# Reviewing a nanobody against a circadian clock protein

The starting design was a 120-residue nanobody modelled against a circadian clock protein.

Target: MTAAAMEQDGYNLRLYVAGQTPKSVAALANLKKLCETHLPGRYTIEVIDLMKDPALAQRDQIVAIPTLIRQLPEPLKRIIGDLSNAEKVLVGLDIAPS

Starting nanobody: QVQLQESGGGLVQPGGSLRLSCAASGLISSFNLMSWYRQAPGKERELVATTFSSLRGAQYADSVKGRFTISRDNAKNTVSLQMNSLKPEDTAVYYCNLFLIRSRRARDYWGQGTQVTVSS

Predicted structure:
């Protein structure tokens, strides 16, 4: 089961947005670019729109948007902003450059 | 189920123009990115341009800004890349990508690629 094995060994990433604002879509595009460059085949991305699920902001302690959370590998890592600085994002997510 | 059909590649002289097109078929939710990537021999695949399903706007690689224009027709789920002032360094296989968010999960769909060659 390739998807299940990848979730165990890869990066499980969650991006919180509040609607499809320019900053939120830029964050998604930047995240996608970063993952394809540095984590090919080793990531999953979940996107949570807090306009559709507002209770999740409090549950997951989201205080700014966009916010990126690395759920796996543990421990949890959190980055706020549009993810435009790839080096800073890689460091913040503890992703080893290849 | 989701399929991408690319067209428009070819051989062109430096300074020339080409227009790439990509049509997506299948069930496509309203939240997605459509992008063009390219890969030259011996190099890693790189993002060229991205546009969005719900917002007018685009992002471009620095190397193509001012020369390339991405556009999108949401009714037809078609993305195009107008490539002007082409340089030999633009030679690559160009891939259409759909990054689709459905039920919070993001998934990639890739076209098979179309060759662009810029040479005298």
């Amino acid at each position: 089961m390739t998807a299940a094995a990848m979730e165990q060994d890869g990066y499980n990433l969650r991006l919180y947005v509040a609607g499809q604002t320019p900053k939120s879509v830029a964050a998604l595009a930047n995240l996608k670019k970063l993952c394809e460059t540095h984590l090919p085949g080793r990531y999953t991305i979940e996107v949570i729109d807090l306009m559709k699920d507002p209770a999740l902001a409090q549950r997951d302690q989201i205080v700014a948007i966009p916010t990126l959370i690395r759920q796996l590998p543990e421990p949890l890592k959190r980055i706020i902003g549009d993810l435009s600085n790839a080096e800073k994002v890689l460091v913040g997510l503890d992703i080893a450059p290849s | 189920q989701v399929q991408l059909q690319e067209s428009g590649g070819g051989l062109v002289q430096p300074g020339g123009s080409l227009r790439l097109s990509c049509a997506a078929s299948g069930l496509i939710s309203s939240f997605n990115l459509m992008s063009w990537y390219r890969q030259a021999p011996g190099k890693e695949r790189e993002l060229v341009a991205t546009t969005f399903s719900s917002l007018r706007g685009a992002q471009y690689a620095d190397s193509v800004k001012g020369r390339f224009t991405i556009s999108r027709d949401n009714a037809k789920n078609t993305v195009s890349l107008q490539m002007n002032s082409l340089k030999p360094e633009d030679t690559a296989v160009y891939y259409c990508n759909l990054f689709l968010i459905r039920s919070r999960r993001a998934r990639d769909y890739w076209g098979q690629g179309t060759q662009v060659t810029v040479s005298s």

Numbering is sequential along each chain, not by an antibody scheme. Every structure was computed and every effect came from comparing predictions, with nothing measured.

The binder lay across a target helix and its neighbouring strand. Its Phe31 and Leu33 (CDR1) and Phe99 and Ile101 (CDR3) surrounded target Leu28, while its Phe52 and Leu55 (CDR2) covered target Val25. Binder Arg104 and Ala106 formed backbone hydrogen bonds with target Val47 and Ile45. Salt bridges joined binder Arg45 to target Glu36, binder Asp108 to target Lys32, and binder Arg104 to target Glu46 and Asp53. This was the first working design, the reference for each step until something outperformed it.

## 1. F52A/S54G/R104S

The predicted verdict on F52A/S54G/R104S was essentially unchanged binding. Binder Ala52 still touched target Val25, but Gly54 gave up the hydrogen bond to target Gln20. Binder Ser104 lost both salt bridges while keeping its backbone bond to target Val47, suggesting those charge pairs were dispensable. The working design stayed.

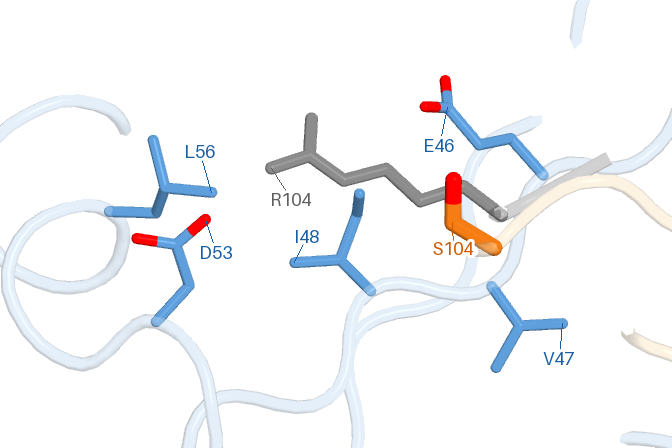
R104S beside target Glu46, Val47 and Asp53, with the old side chain gray, the new one orange and target residues blue. These views use one predicted model apiece and draw its polar contacts as dashes; the discussion ignores those that don't recur across predictions.

## 2. F52L/F99H/A106G

Versus the working design, F52L/F99H/A106G was predicted to bind far worse. No reliable pose emerged. Binder Phe99 had rested against target Leu28, Lys32 and Ile45, and the more polar histidine may have suited that largely hydrophobic surface poorly.

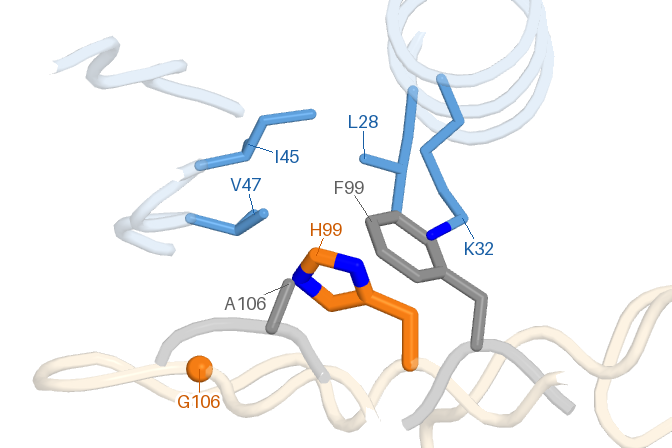
F99H and A106G near target Leu28, Lys32 and Ile45.

## 3. F99Y/R104K/D108L

Predicted affinity for F99Y/R104K/D108L went down sharply, and the placement was uncertain. Binder Lys104 kept a positive charge, but Leu108 could not pair with target Lys32, and Tyr99 added a hydroxyl to a ring that had packed against nonpolar groups. Either could have mattered.

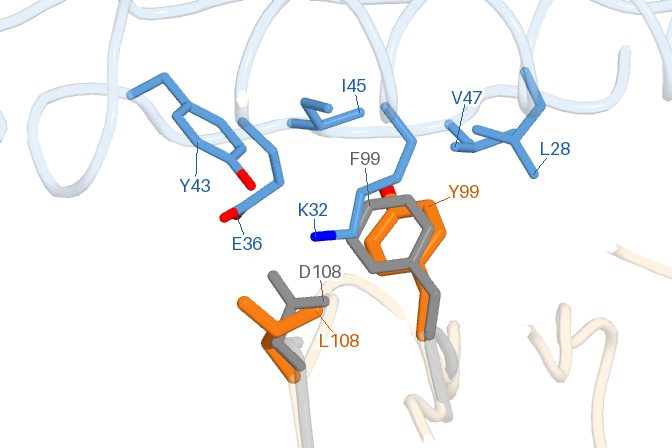
F99Y and D108L, laid onto the earlier pose, near target Leu28, Lys32 and Tyr43.

## 4. F31N/I101W/A106D

The predicted effect of F31N/I101W/A106D was much weaker binding, with no dependable pose. Binder Phe31 and Ile101 had both covered target Leu28 and Val47. Shrinking one while enlarging the other may have spoiled that fit, and binder Asp106 introduced charge where alanine had met target Ile45.

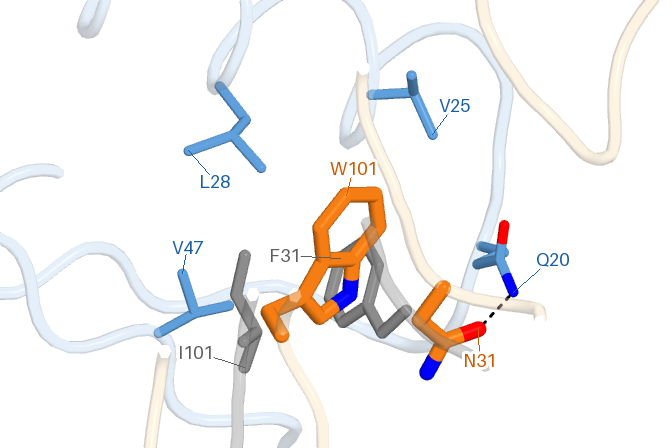
F31N and I101W around target Gln20, Leu28 and Val47.

## 5. L33I/T50P/N97L

With L33I/T50P/N97L, modelled affinity fell. Binder Ile33 retained target Leu28 and Ala29 and added Val25, while Leu97 only grazed target Lys32. However, binder Ser54 lost target Gln20 and binder Leu55 lost target Pro22. Proline at binder position 50 may have distorted CDR2.

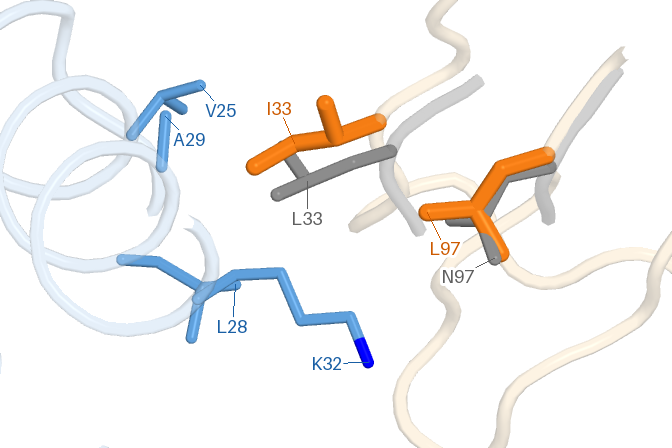
L33I and N97L facing target Val25, Leu28, Ala29 and Lys32.

## 6. L33S/L55I/I101L

The prediction flagged L33S/L55I/I101L as probably far looser than the working design. The binder could not be placed with confidence. Two mutations merely swapped hydrophobic isomers, so the readiest suspect was binder Ser33, small and polar where leucine had covered target Leu28 and Ala29.

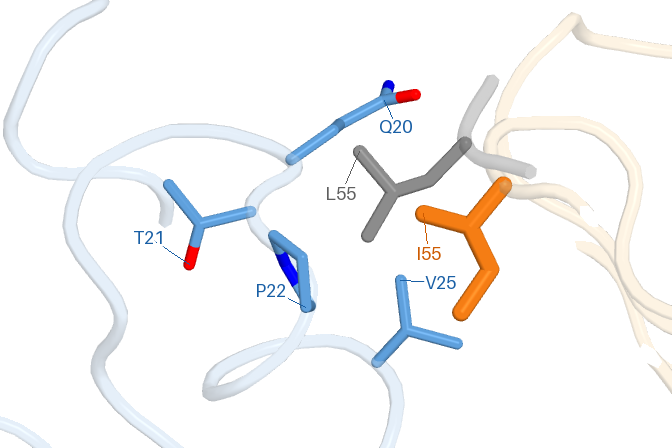
L55I near target Pro22 and Val25.

## 7. G57F/R104Y/R107Y

The computed verdict on G57F/R104Y/R107Y was improved binding. Binder Gly57 had made no lasting contact, whereas Phe57 lay on target Val25, Ala26 and Ala29, small nonpolar side chains that plausibly left room for a ring.

Binder Tyr104 kept the backbone bond to target Val47 and traded its salt bridges for packing on target Val47 and Ile48 and a hydrogen bond to target Asp53. Binder position 107 remained out of contact. Elsewhere, binder Tyr37 reached target Glu36, and binder Phe52 replaced Ser54 in packing against target Gln20. All three mutations entered the working design.

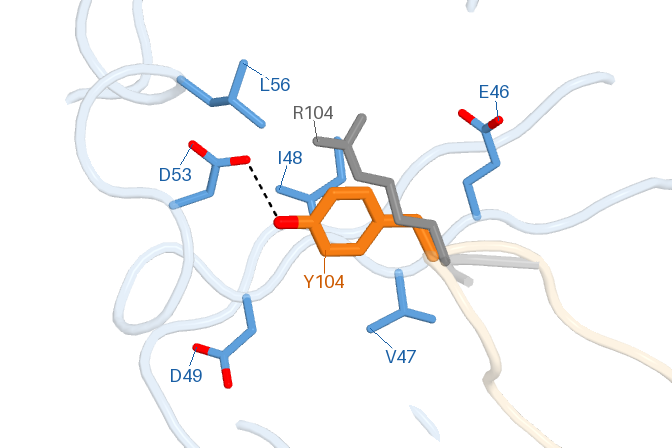
R104Y beside target Glu46, Val47, Ile48 and Asp53.

## 8. S30L/F31I/Q59G

Against the new working design, S30L/F31I/Q59G was expected to bind far worse. Binder Ile31 only brushed target Gln20, losing the ring's contacts with target Leu28 and Val47. Binder Leu30 found no partner, and Gly59 dropped a hydrogen bond to target Asn30. Hydrophobicity without reach seemed insufficient at binder position 31.

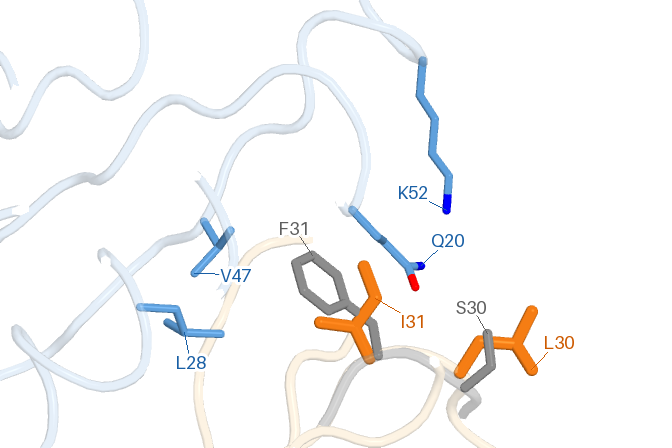
F31I and S30L near target Gln20, Leu28 and Val47.

## 9. F31Y/L55I/A106G

Predicted affinity for F31Y/L55I/A106G went up. Binder Tyr31 preserved the aromatic packing on target Gln20, Leu28 and Val47, and Ile55 still covered target Pro22 and Val25. Binder Gly106 lost its packing on target Ile45 but kept the backbone bond.

Binder Leu33 gained target Lys32, while binder Tyr104 shifted its packing from target Val47 to Asp53. These modest changes did not clearly explain the gain. All three mutations were carried forward.

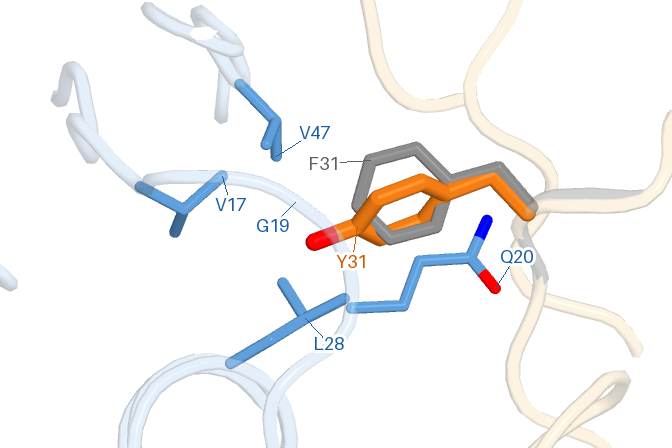
F31Y among target Gln20, Leu28 and Val47.

## 10. Y31N/Y104R/G106M

Y31N/Y104R/G106M was expected to weaken binding. Binder Asn31 lost target Leu28 and Val47. Binder Arg104 regained a salt bridge to target Glu46, and Met106 packed on target Tyr43 and Ile45 but lacked the backbone bond. The new contacts apparently could not offset the losses.

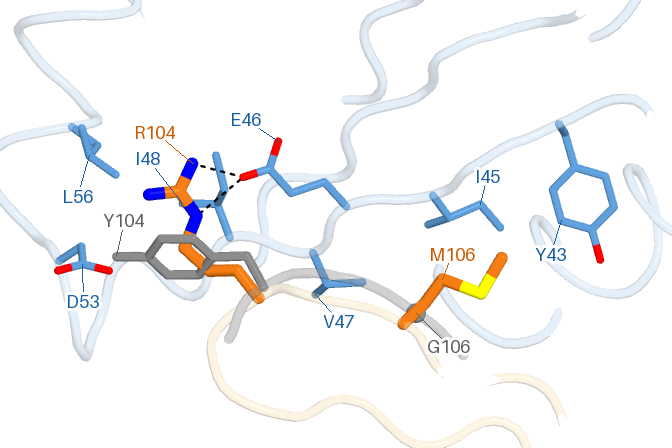
Y104R and G106M along target Tyr43, Ile45, Glu46 and Val47.

## 11. F99N/I101N/Y104F

With F99N/I101N/Y104F, computed affinity fell steeply and the pose became unreliable. Asparagines replaced the binder's hydrophobic cover over target Ile45 and Val47, a plausible cause. Binder Phe104 also lacked a hydroxyl to offer target Asp53.

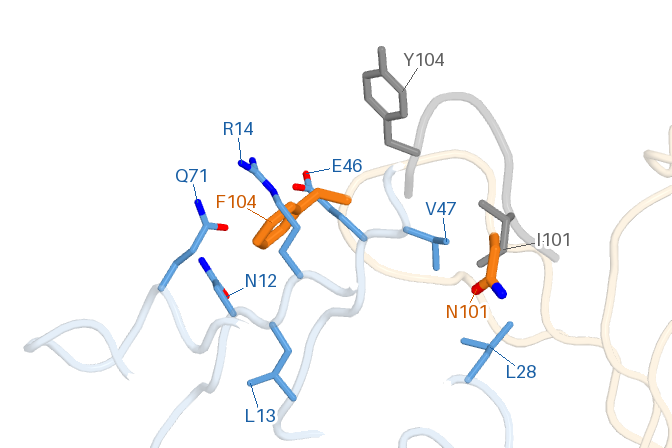
Y104F and I101N, laid onto the earlier pose, near target Leu28, Glu46 and Val47.

## 12. L33K/I55L/F57V

Modelling flagged L33K/I55L/F57V as probably much looser. The binder moved to a different pose, with Lys33 on target Gln61, Leu55 on target Val63, Ala64 and Ile65, and Val57 out of contact. Adding charge opposite target Leu28 while removing the binder's ring at 57 may have made the original site unattractive.

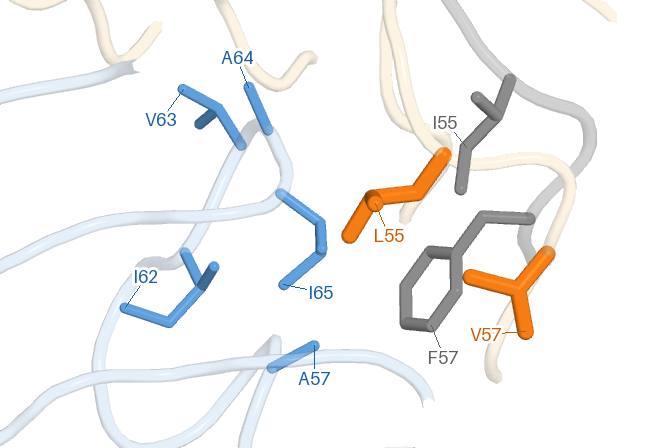
I55L and F57V, with the old binder laid onto the new pose, near target Val63, Ala64 and Ile65.

## 13. T50P/F57Y/N97D

The predicted verdict on T50P/F57Y/N97D was reduced binding. Binder Tyr57 kept the phenylalanine's helix contacts, and Asp97 gained a salt bridge to target Lys32. Yet binder Leu33 lost target Leu28 and Ala29, which binder Phe52 took over. As in step 5, proline at 50 accompanied a rearranged CDR2 and may have caused it.

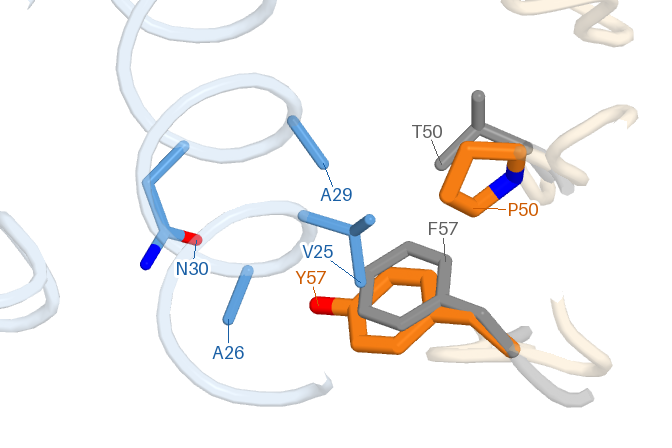
F57Y and T50P opposite target Val25, Ala26 and Ala29.

## 14. R56G/A58T/Y107R

Versus the working design, R56G/A58T/Y107R was predicted to bind about equally well. None of these binder positions held a steady target contact before or after, so Tyr107 had probably contributed little in step 7. The mutations were not kept.

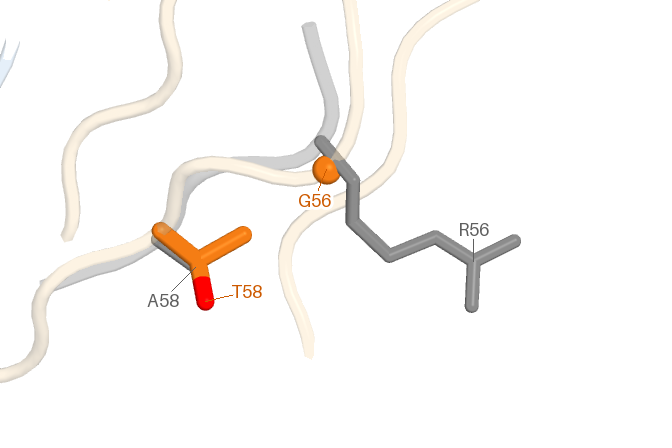
R56G and A58T, with no target residue close enough to be drawn.

## 15. S30T/L33F/F99Q

Predicted affinity for S30T/L33F/F99Q dropped heavily, leaving no trustworthy pose. Binder Phe33 may have crowded target Leu28 and Ala29, while Gln99 removed the ring from target Lys32 and Ile45. Binder position 30 had only skimmed target Gln20.

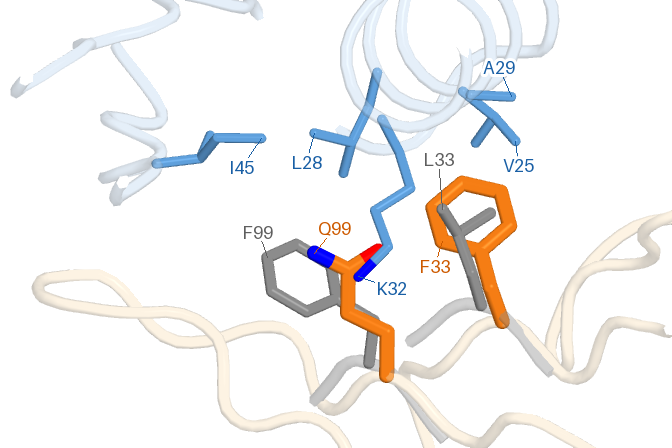
L33F and F99Q near target Leu28, Ala29, Lys32 and Ile45.

## 16. L33V/S54G/I55D

The predicted effect of L33V/S54G/I55D was far weaker binding. The shorter binder Val33 kept target Leu28 but lost Ala29 and Lys32. Binder Gly54 released target Gln20, and Asp55 left target Pro22 and Val25, nonpolar residues with little to offer a carboxylate.

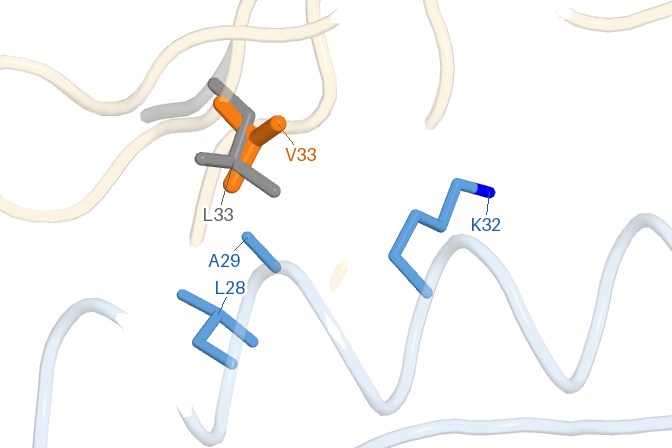
L33V facing target Leu28, Ala29 and Lys32.

## 17. Y31F/Y104R/Y107R

With Y31F/Y104R/Y107R, modelled affinity stayed roughly where it was, and the working design stood. Binder Phe31 retained only target Val47, Arg104 kept the backbone bond and formed a salt bridge with target Asp53, and Arg107 stayed clear. Undoing two of step 7's mutations so cheaply pointed indirectly to binder Phe57 as the source of that gain.

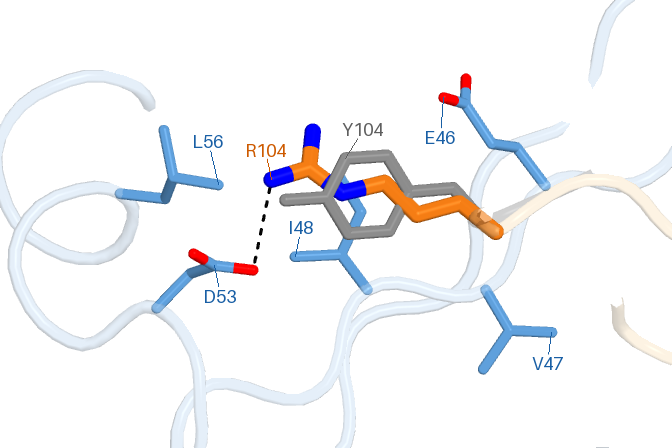
Y104R beside target Glu46, Val47 and Asp53.

## 18. S54T/I55H/Q59S

The prediction flagged S54T/I55H/Q59S as probably indistinguishable from the working design, and it was not adopted. The binder lost hydrogen bonds to target Gln20 and Asn30, and its His55 left target Pro22 and Val25. These contacts therefore looked expendable, shifting suspicion in step 16 toward binder Val33 or the charge on Asp55.

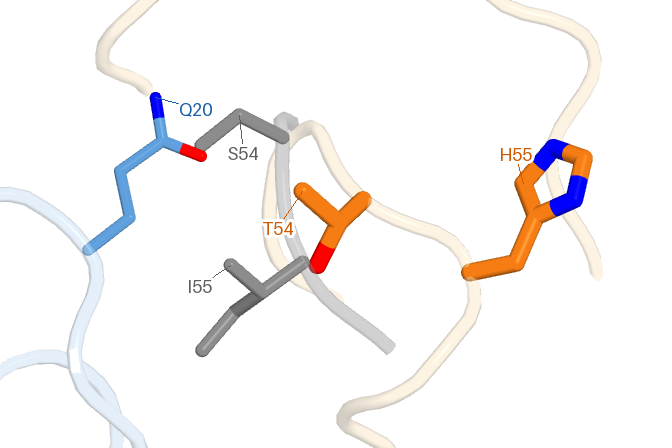
I55H and S54T near target Gln20, with the old binder laid onto the new pose.

## 19. F52M/S54Q/D108W

The computed verdict on F52M/S54Q/D108W was greatly reduced binding, without a credible pose. Binder positions 52 and 54 had tolerated other substitutions. That made Trp108, bulky and unable to form the salt bridge to target Lys32, the likeliest cause.

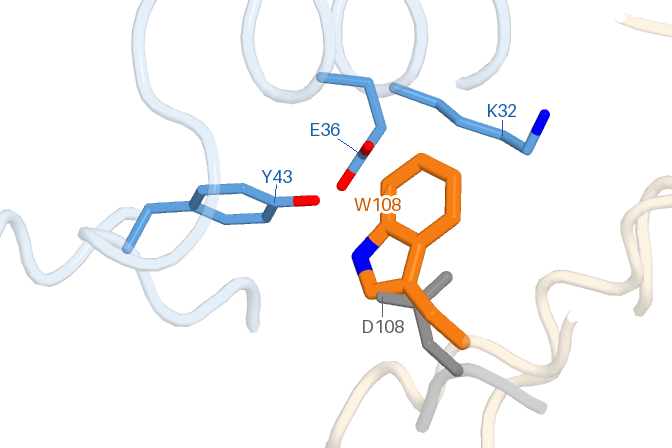
D108W near target Lys32, Glu36 and Tyr43.

## What the predictions favored

The best design came from step 9 and carried F31Y/L55I/G57F/R104Y/A106G/R107Y. It had a confidently modelled interface and was predicted to bind far better than the start.

Final nanobody: QVQLQESGGGLVQPGGSLRLSCAASGLISSYNLMSWYRQAPGKERELVATTFSSIRFAQYADSVKGRFTISRDNAKNTVSLQMNSLKPEDTAVYYCNLFLIRSYRGYDYWGQGTQVTVSS

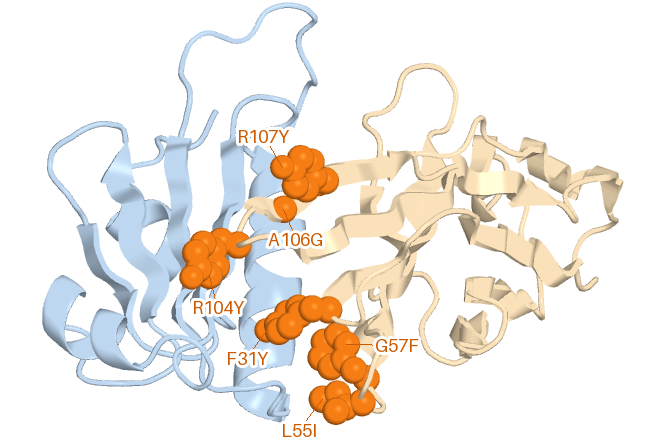
The final complex, with the target pale blue, the binder pale orange and side chains that differ from the start as orange spheres.

Because mutations always came in threes, individual preferences remained inferences. The predictions favored hydrophobic cover over the target's helix and adjoining strand. On the binder, that meant phenylalanine or tyrosine at 31 near target Leu28 and Val47, Leu33 against target Leu28 and Ala29, and Phe57 over target Val25, Ala26 and Ala29. Binder Phe99 and Ile101 completed the cover on target Ile45 and Val47.

They also favored backbone pairing of binder positions 104 and 106 with the target strand, with glycine or alanine at 106, and binder Asp108 opposite target Lys32. Binder position 104 accepted tyrosine, arginine or serine, and 54, 56, 58, 59 and 107 appeared permissive.

The predictions argued against proline at binder position 50, charge at 55 and loss of the ring at 31 or 57. Every variant that replaced binder Leu33, Phe99, Ile101 or Asp108 fared worse, making those the positions to preserve.